The target was sporulation initiation phosphotransferase F, from Bacilli.

Target sequence: MKGKVLIVDDQFGIRILLNEVLQKEGYDTYQAANGVHALEIVTKYSPDLVLLDMKIPGMDGIEILKRMKVIDPDIRVIIMTAYGELDMIQEAKELGALTHFAKPFDIDDIRAAVKKYIPISTN

Starting binder sequence: DNSSEDEELLRFLERIIRELREELKEAERRGDDERAERIEEVLRILRHNFERARERMRRREAANQ

The two are predicted to dock like this:
Amino acid sequence: MKGKVLIVDDQFGIRILLNEVLQKEGYDTYQAANGVHALEIVTKYSPDLVLLDMKIPGMDGIEILKRMKVIDPDIRVIIMTAYGELDMIQEAKELGALTHFAKPFDIDDIRAAVKKYIPISTN
Amino acid sequence: DNSSEDEELLRFLERIIRELREELKEAERRGDDERAERIEEVLRILRHNFERARERMRRREAANQ
């Protein structure tokens, strides 16, 4: 098993695209349409990596990132943002986000980042 | 087989693009401009990746000549 990836995005088309791509790479995938569900999944399934969309309507992405880190300090998070969100990207990186992607993104870049940042082994 | 992976991705993207185009028409019919704009943002991502998969298949076909 290559690892557990949580996809957090309210947009059905984005969740399904990322899910399809990452499952074909051999990851176990989880999907959440909002921050509350995302935190429930982090608590219950302990994903190794999270792809977190920061622009979900009604969701404070920075607050969700903080809460994920409280639940699991070792969780790895990659954020997805709108282009030009420099202050939010900086704040997320100070909270421990590994890197970011602006939308629209290339799926090849997502594959490479997940491979780079997901833990390889349990020992 | 790289061509099989790109063919599957293209079929997947075509299906999702079609579904979202129907949702876009509904949002436009209702005058829900914010929803329509959000759907168009998703369609841009899907179409971008569709074109990249098509380009990979074109390169493979050219290399087989």

All structures here were computer models of the binder with its target, so every outcome was a prediction rather than a measurement.

The first mutant changed L to W at position 13 of the binder and was predicted to be deleterious. L13, on the first helix, had only grazed the target's L17, and with tryptophan there the binder could not be placed reliably. The large indole ring may not have fitted the space available.

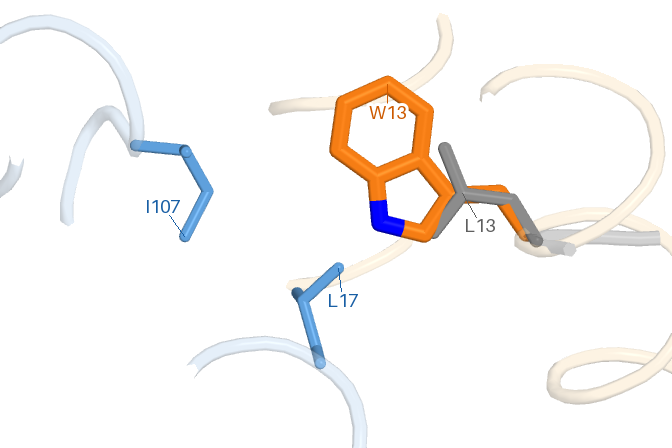
L to W at position 13 near target L17 and I107, with the old side chain gray, the new one orange and target residues blue. The close-ups each come from a single predicted structure, whose polar contacts are dashed; the text counts only contacts that most of the models share.

Changing L to N at position 20 and N to Y at position 49 reduced predicted binding and left the docking uncertain. L20 had only brushed target G13. N49, on the second helix, had hydrogen-bonded to the backbone of target F105 and I107 and rested against I107. Tyrosine probably could not reproduce the bonds of that short amide, although either substitution could have been responsible.

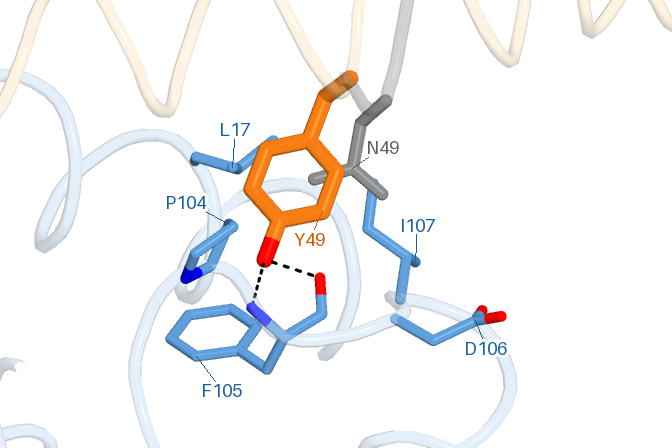
N to Y at position 49, with target L17, P104, F105, D106 and I107.

A mutant combining E to Q at position 8, V to I at 42, L to I at 46 and N to T at 49 ranked lower, with no dependable binding mode. It removed the charge that E8 had paired with target K24 and shortened the backbone-binding residue at 49. It also reshaped V42, which had lain against target Q11, G13 and I14, and L46, which had met target L17. These effects could not be separated.

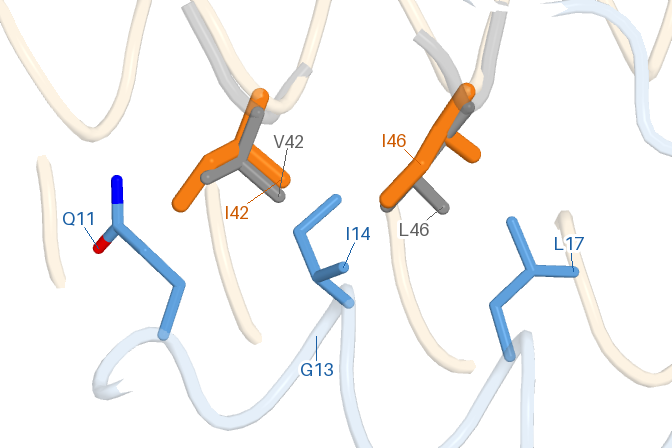
V to I at 42 and L to I at 46, overlaid on the earlier pose, with target Q11, G13, I14 and L17.

Substituting E to R at position 8, H to K at 48, N to M at 49 and R to S at 52 was predicted to impair binding. No convincing complex emerged. Arginine would have set a positive charge near target K24, methionine lacked the amide of N49, and serine could not replace the salt bridge from R52 to target D108. H48 had also hydrogen-bonded to target D106, so several polar contacts were at stake together.

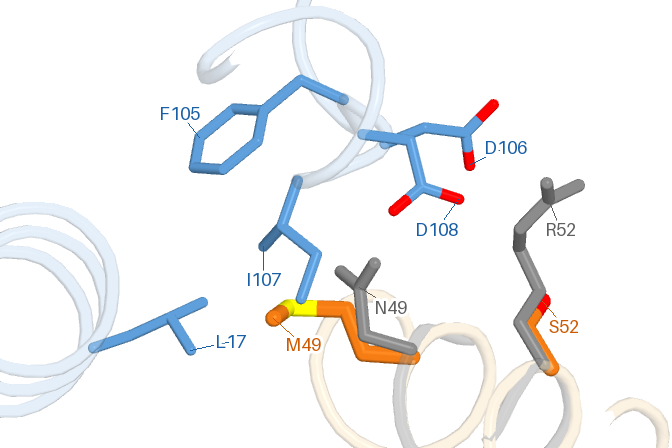
N to M at 49 and R to S at 52, overlaid on the earlier pose, with target L17, F105, D106, I107 and D108.

R to A at position 38, I to L at 45 and L to I at 46 gave a predicted loss and an unreliable placement. R38 had formed a salt bridge with target D10 and a backbone hydrogen bond with Q11, while I45 had nestled against target I14, K103, P104 and F105. Swapping leucine and isoleucine preserved hydrophobicity but moved the branch points, which may have spoiled the fit, though the alanine could also have contributed.

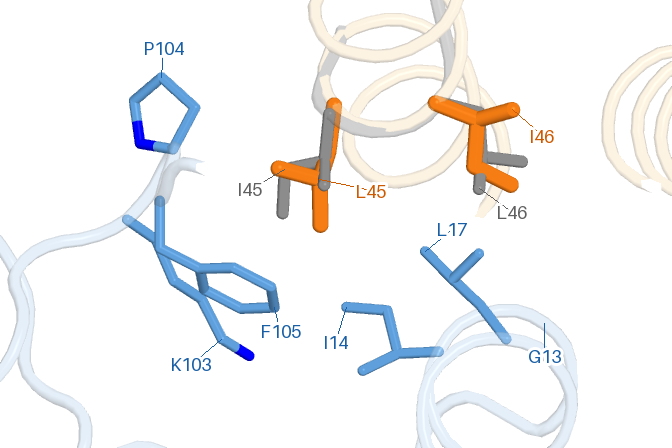
I to L at 45 and L to I at 46, with target G13, I14, L17, K103, P104 and F105.

With E to Q at position 8, H to N at 48 and R to N at 52, the binder ranked lower and its position on the target was uncertain. Neutral amides could still hydrogen-bond, but could not supply the charge pairing that E8 had made with target K24, or R52 with target D108. Losing both pairs was a plausible cause.

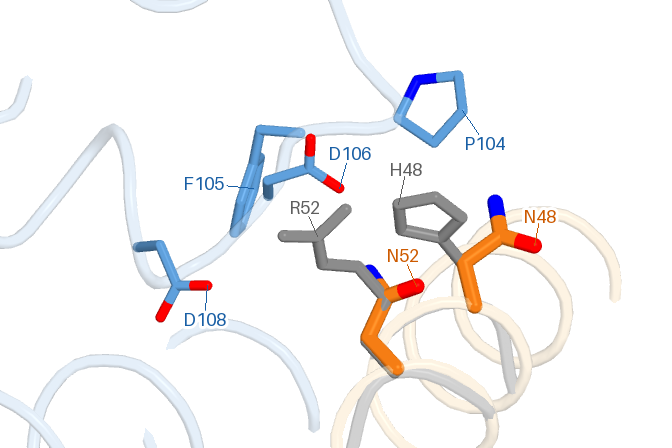
R to N at 52 and H to N at 48, overlaid on the earlier pose, with target P104, F105, D106 and D108.

The pair N to L at position 49 and R to Y at 52 was predicted to be deleterious, and yielded no trustworthy complex. Leucine resembled asparagine in size, but its side chain could not hydrogen-bond to the target's backbone. Tyrosine offered no positive charge to the acidic D106 and D108 of the target. The starting design remained the running best.

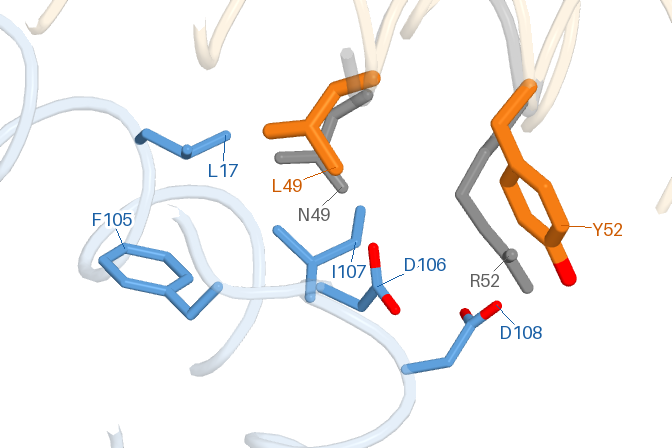
N to L at 49 and R to Y at 52, overlaid on the earlier pose, with target L17, F105, D106, I107 and D108.

V to Q at position 42 with R to K at 52 produced a large predicted gain, and this mutant became the running best. Q42 kept valine's contacts with target Q11 and I14 and added a hydrogen bond to the backbone of G13, where the absence of a side chain probably eased its approach. K52 formed a salt bridge with target D106, whereas arginine had paired with D108. Binder E41 also gained a hydrogen bond to target Q11. The added polar contacts probably helped, but neither substitution was tested alone.

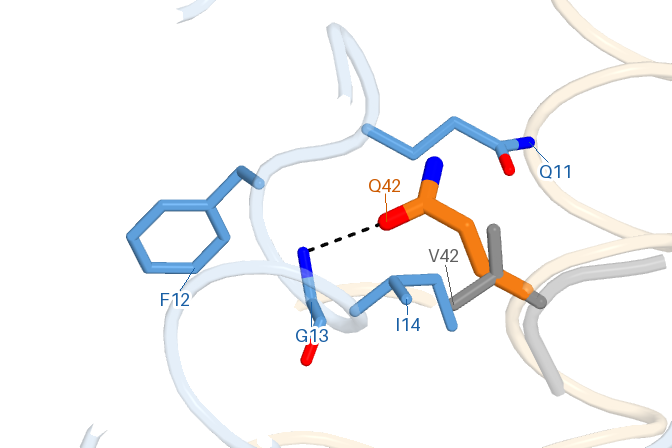
V to Q at position 42, with target Q11, F12, G13 and I14.

On this new background, H to N at position 48 was predicted to impair binding. H48 by now only skimmed target F105 and D106, and asparagine kept just a faint contact with F105. Binder L9 gained packing against target I107, so the contacts did not clearly explain the loss.

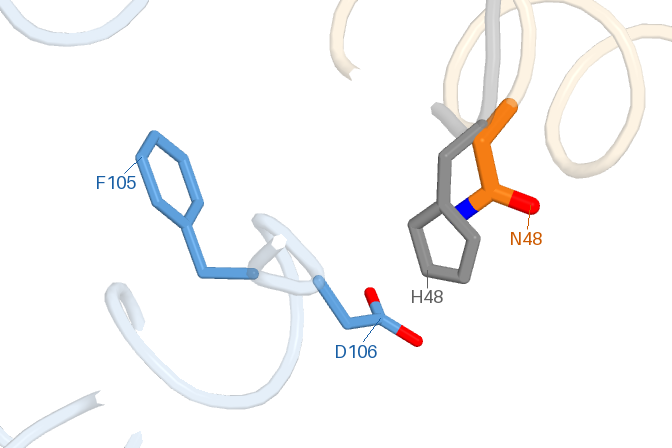
H to N at position 48, with target F105 and D106.

Predicted binding was reduced by E to V at position 8, E to H at 19 and E to L at 41. V8 could not maintain the salt bridge to target K24, and L41 exchanged the hydrogen bond to target Q11 for packing against K103. Position 19 stayed in marginal contact with target F12. The new packing apparently did not repay the lost polar interactions.

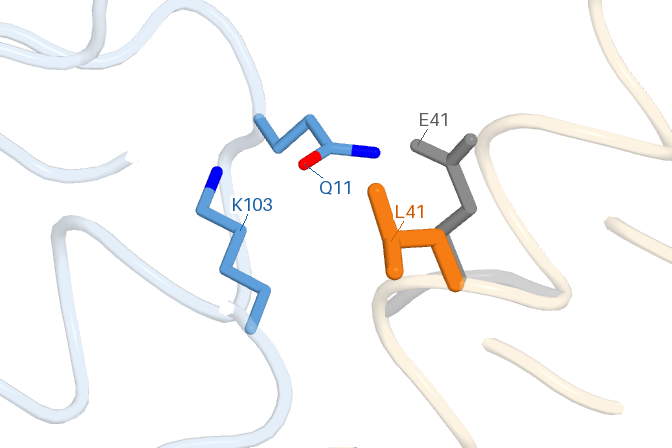
E to L at position 41, with target Q11 and K103.

The single substitution N to K at position 49 caused a large predicted loss, and the binder no longer docked reliably. Asparagine's amide could both donate and accept hydrogen bonds, which suited the backbone of target F105 and I107, whereas the longer lysine side chain could only donate. This isolated position 49 as important and fitted the earlier results with tyrosine, threonine, methionine and leucine there.

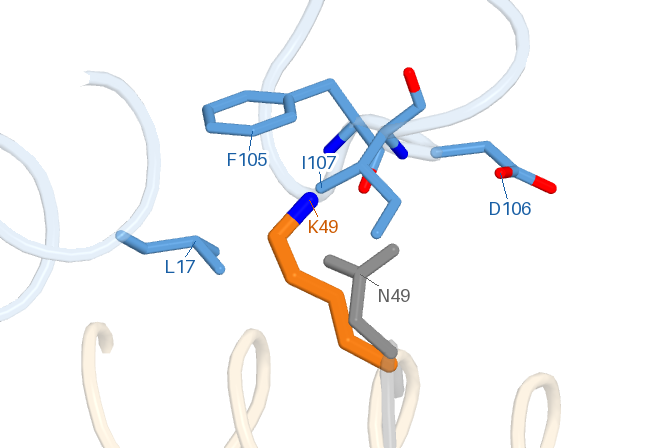
N to K at position 49, overlaid on the earlier pose, with target L17, F105, D106 and I107.

Q to T at position 42 ranked lower. Threonine lay against target Q11, G13 and I14 and hydrogen-bonded to Q11, but lost glutamine's bond to the G13 backbone, probably because it was too short. Binder R38 and E41 lost their hydrogen bonds to Q11 as well, and R38 gained a salt bridge to target D53 while coming close to the positive K103. Polarity alone did not seem sufficient at 42.

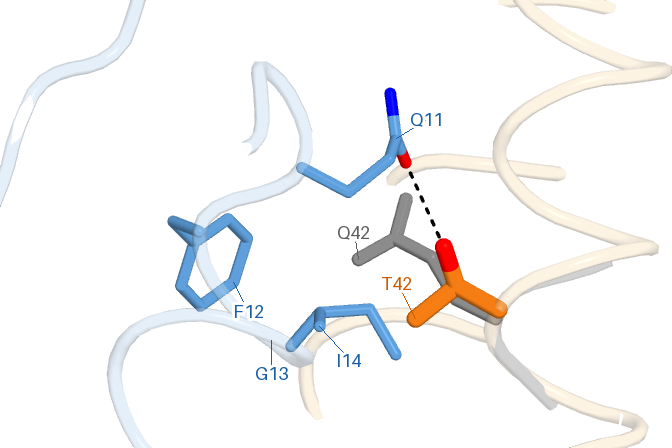
Q to T at position 42, with target Q11, F12, G13 and I14.

R to Y at position 38 was predicted to be deleterious. Tyrosine hydrogen-bonded to the backbone of target D10 and still lay against Q11, but gave up arginine's salt bridge to D10, backbone bond with Q11 and packing on P57. Binder Q42 also lost contact with target I14, suggesting that the ring disturbed the neighboring fit.

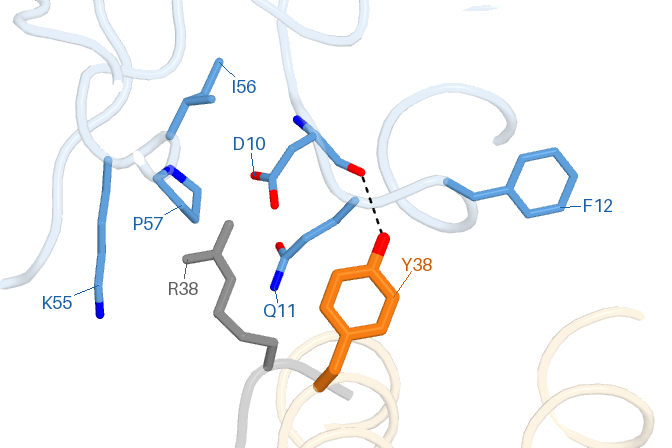
R to Y at position 38, with target D10, Q11, F12, K55, I56 and P57.

R to D at position 38 was predicted to be beneficial and was carried into the running best. Aspartate hydrogen-bonded to target Q11, yet it lost the packing on P57 and replaced the salt bridge to D10 with a close approach of like charges. The contacts did not readily explain the gain, although a short acid may have suited the nearby target K55. The salt bridge was evidently dispensable, so its loss was unlikely to be the whole explanation for tyrosine's result.

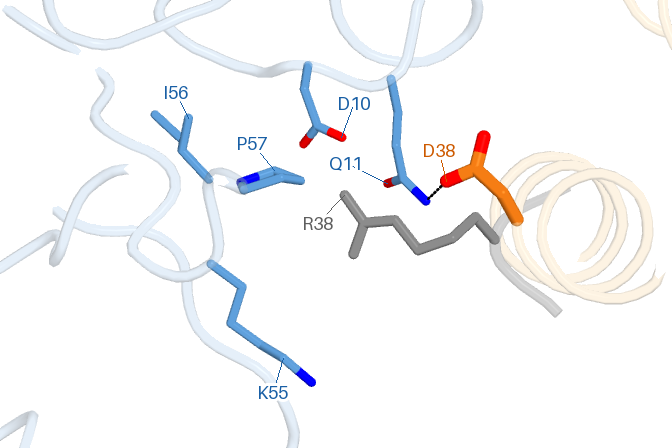
R to D at position 38, with target D10, Q11, K55, I56 and P57.

L to Y at position 20, R to K at 56 and R to A at 58 were together predicted to be neutral, and were not kept. Y20 turned a glancing contact with target G13 into packing and a hydrogen bond to its backbone. K56, like arginine, paired with target D108 while sitting near the positive R111, and position 58 had no steady contact before or after. An extra hydrogen bond thus did not guarantee a predicted gain.

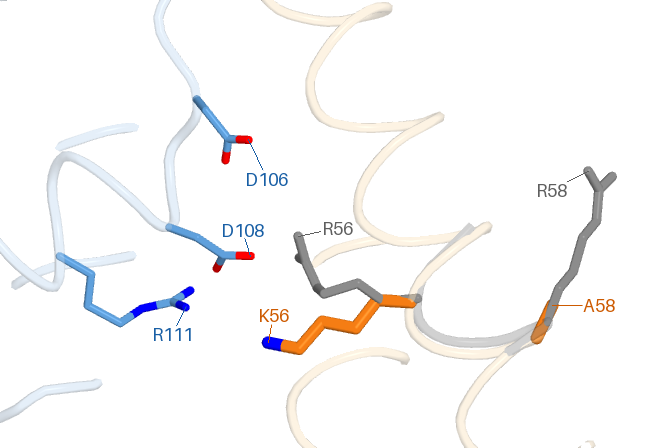
R to K at 56 and R to A at 58, with target D106, D108 and R111.

I to L at position 16, I to V at 45 and A to L at 53 improved predicted binding, and all passed into the running best. Binder L16 kept its contact with target I16 and also reached G13. The smaller V45 retained the packing on target I14, K103, P104 and F105, while position 53 remained without a steady contact. Binder L9 gained contact with target V21. A better hydrophobic fit was plausible, but no single substitution could be credited.

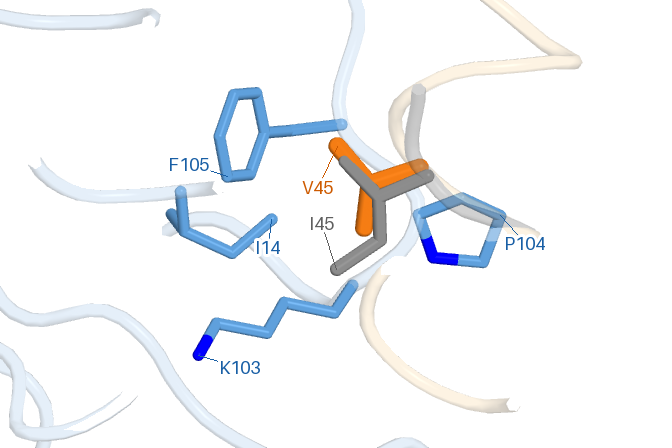
I to V at position 45, with target I14, K103, P104 and F105.

A mutant with E to I at position 8, F to T at 12, E to D at 41 and Q to M at 42 ranked far lower. Binder F12 had covered target I16, L17 and E20, whereas threonine only grazed E20. I8 lost the salt bridge to target K24, and the shorter D41 lost glutamate's bonds to target Q11 and K55. M42 lay against target Q11 and F12 without bonding to the G13 backbone. Losses on both helices probably added up.

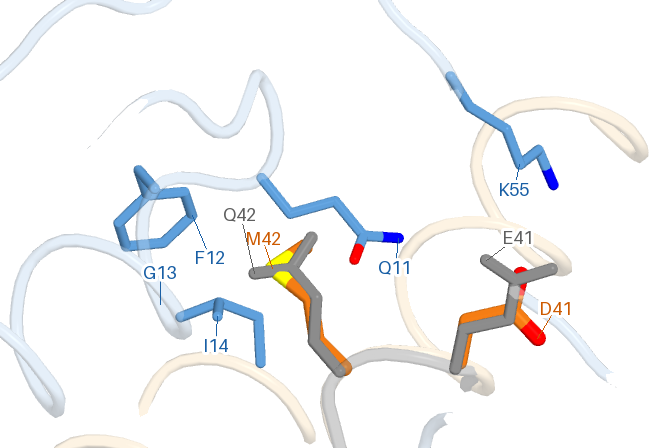
Q to M at 42 and E to D at 41, with target Q11, F12, G13, I14 and K55.

Q to Y at position 42 with H to M at 48 was predicted to impair binding severely, leaving no credible docked arrangement. H48 had been resting on target P104, and Q42 had fitted against target Q11 and I14 while bonding to the G13 backbone. A rigid ring may have been too bulky for glutamine's place, though the methionine could have shared the blame.

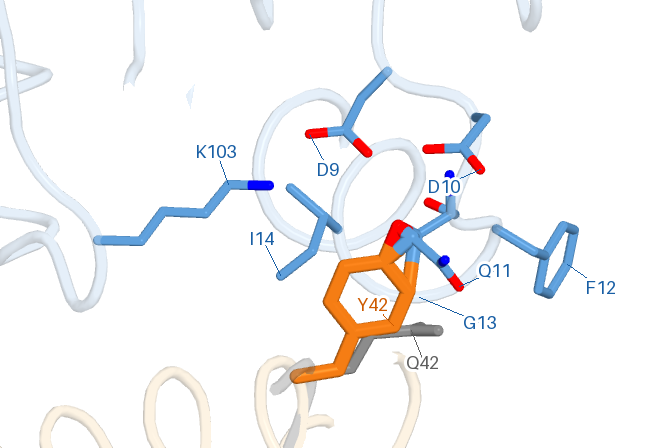
Q to Y at position 42, with target D9, D10, Q11, F12, G13, I14 and K103.

L to Y at position 20, E to D at 26, L to F at 46 and R to K at 56 were predicted to be beneficial and became part of the running best. F46 extended leucine's packing on target L17 to G13, and Y20 hydrogen-bonded to the G13 backbone. K56 kept the salt bridge to target D108, and position 26 made no steady contact. Elsewhere, binder D6 paired with target R111 and binder E5 approached the like-charged target E25, while binder L16 and V45 lost contact with target G13 and K103, respectively. Since Y20 and K56 had appeared in a neutral mutant, F46 was a plausible source of the gain, but it was not isolated and the background had changed.

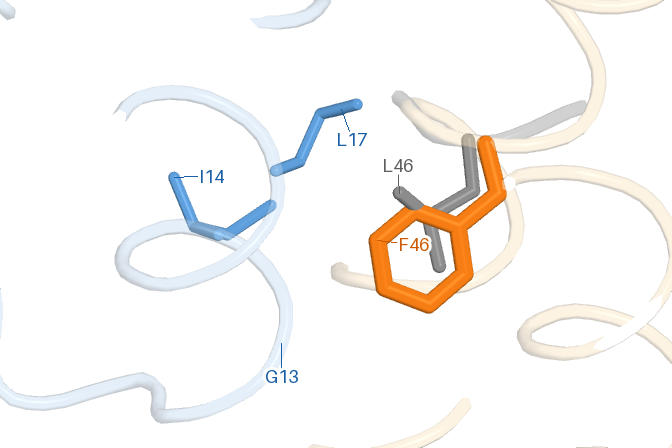
L to F at position 46, with target G13, I14 and L17.

That mutant was the best design overall, ranking far higher than the start with a confidently modelled interface.

Final binder sequence: DNSSEDEELLRFLERLIREYREELKDAERRGDDERAEDIEEQLRVFRHNFEKLREKMRRREAANQ

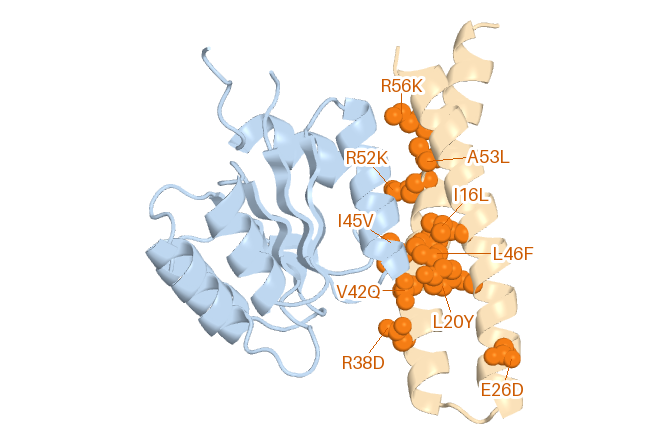
The final complex, with the target pale blue, the binder pale orange and side chains that differed from the start as orange spheres.

For this target, the predictions favored a hydrophobic center held in place by polar bonds to the target's backbone. Binder L9, F12, L13 and L16 on the first helix covered target I16, L17, V21 and I107. On the second helix, a compact, branched V45 met target I14, P104 and F105, and an aromatic F46 lay over target G13 and L17. The clearest preferences were for amides: asparagine at 49 for the backbone of target F105 and I107, and glutamine at 42 for that of G13, which binder Y20 also reached.

Around this center, the predictions favored glutamate at 8 facing target K24, glutamate at 41 facing Q11 and K55, a short acid at 38 beside Q11, and positive side chains at 52 and 56 facing D106 and D108. Apart from position 38, these charge preferences rested on combined substitutions or on contacts alone. The changes to avoid were replacing either amide, placing a bulky ring at 13 or 38, and exchanging histidine for asparagine at 48. With less certainty, the predictions also disfavored shrinking binder F12 or stripping charges from the rim.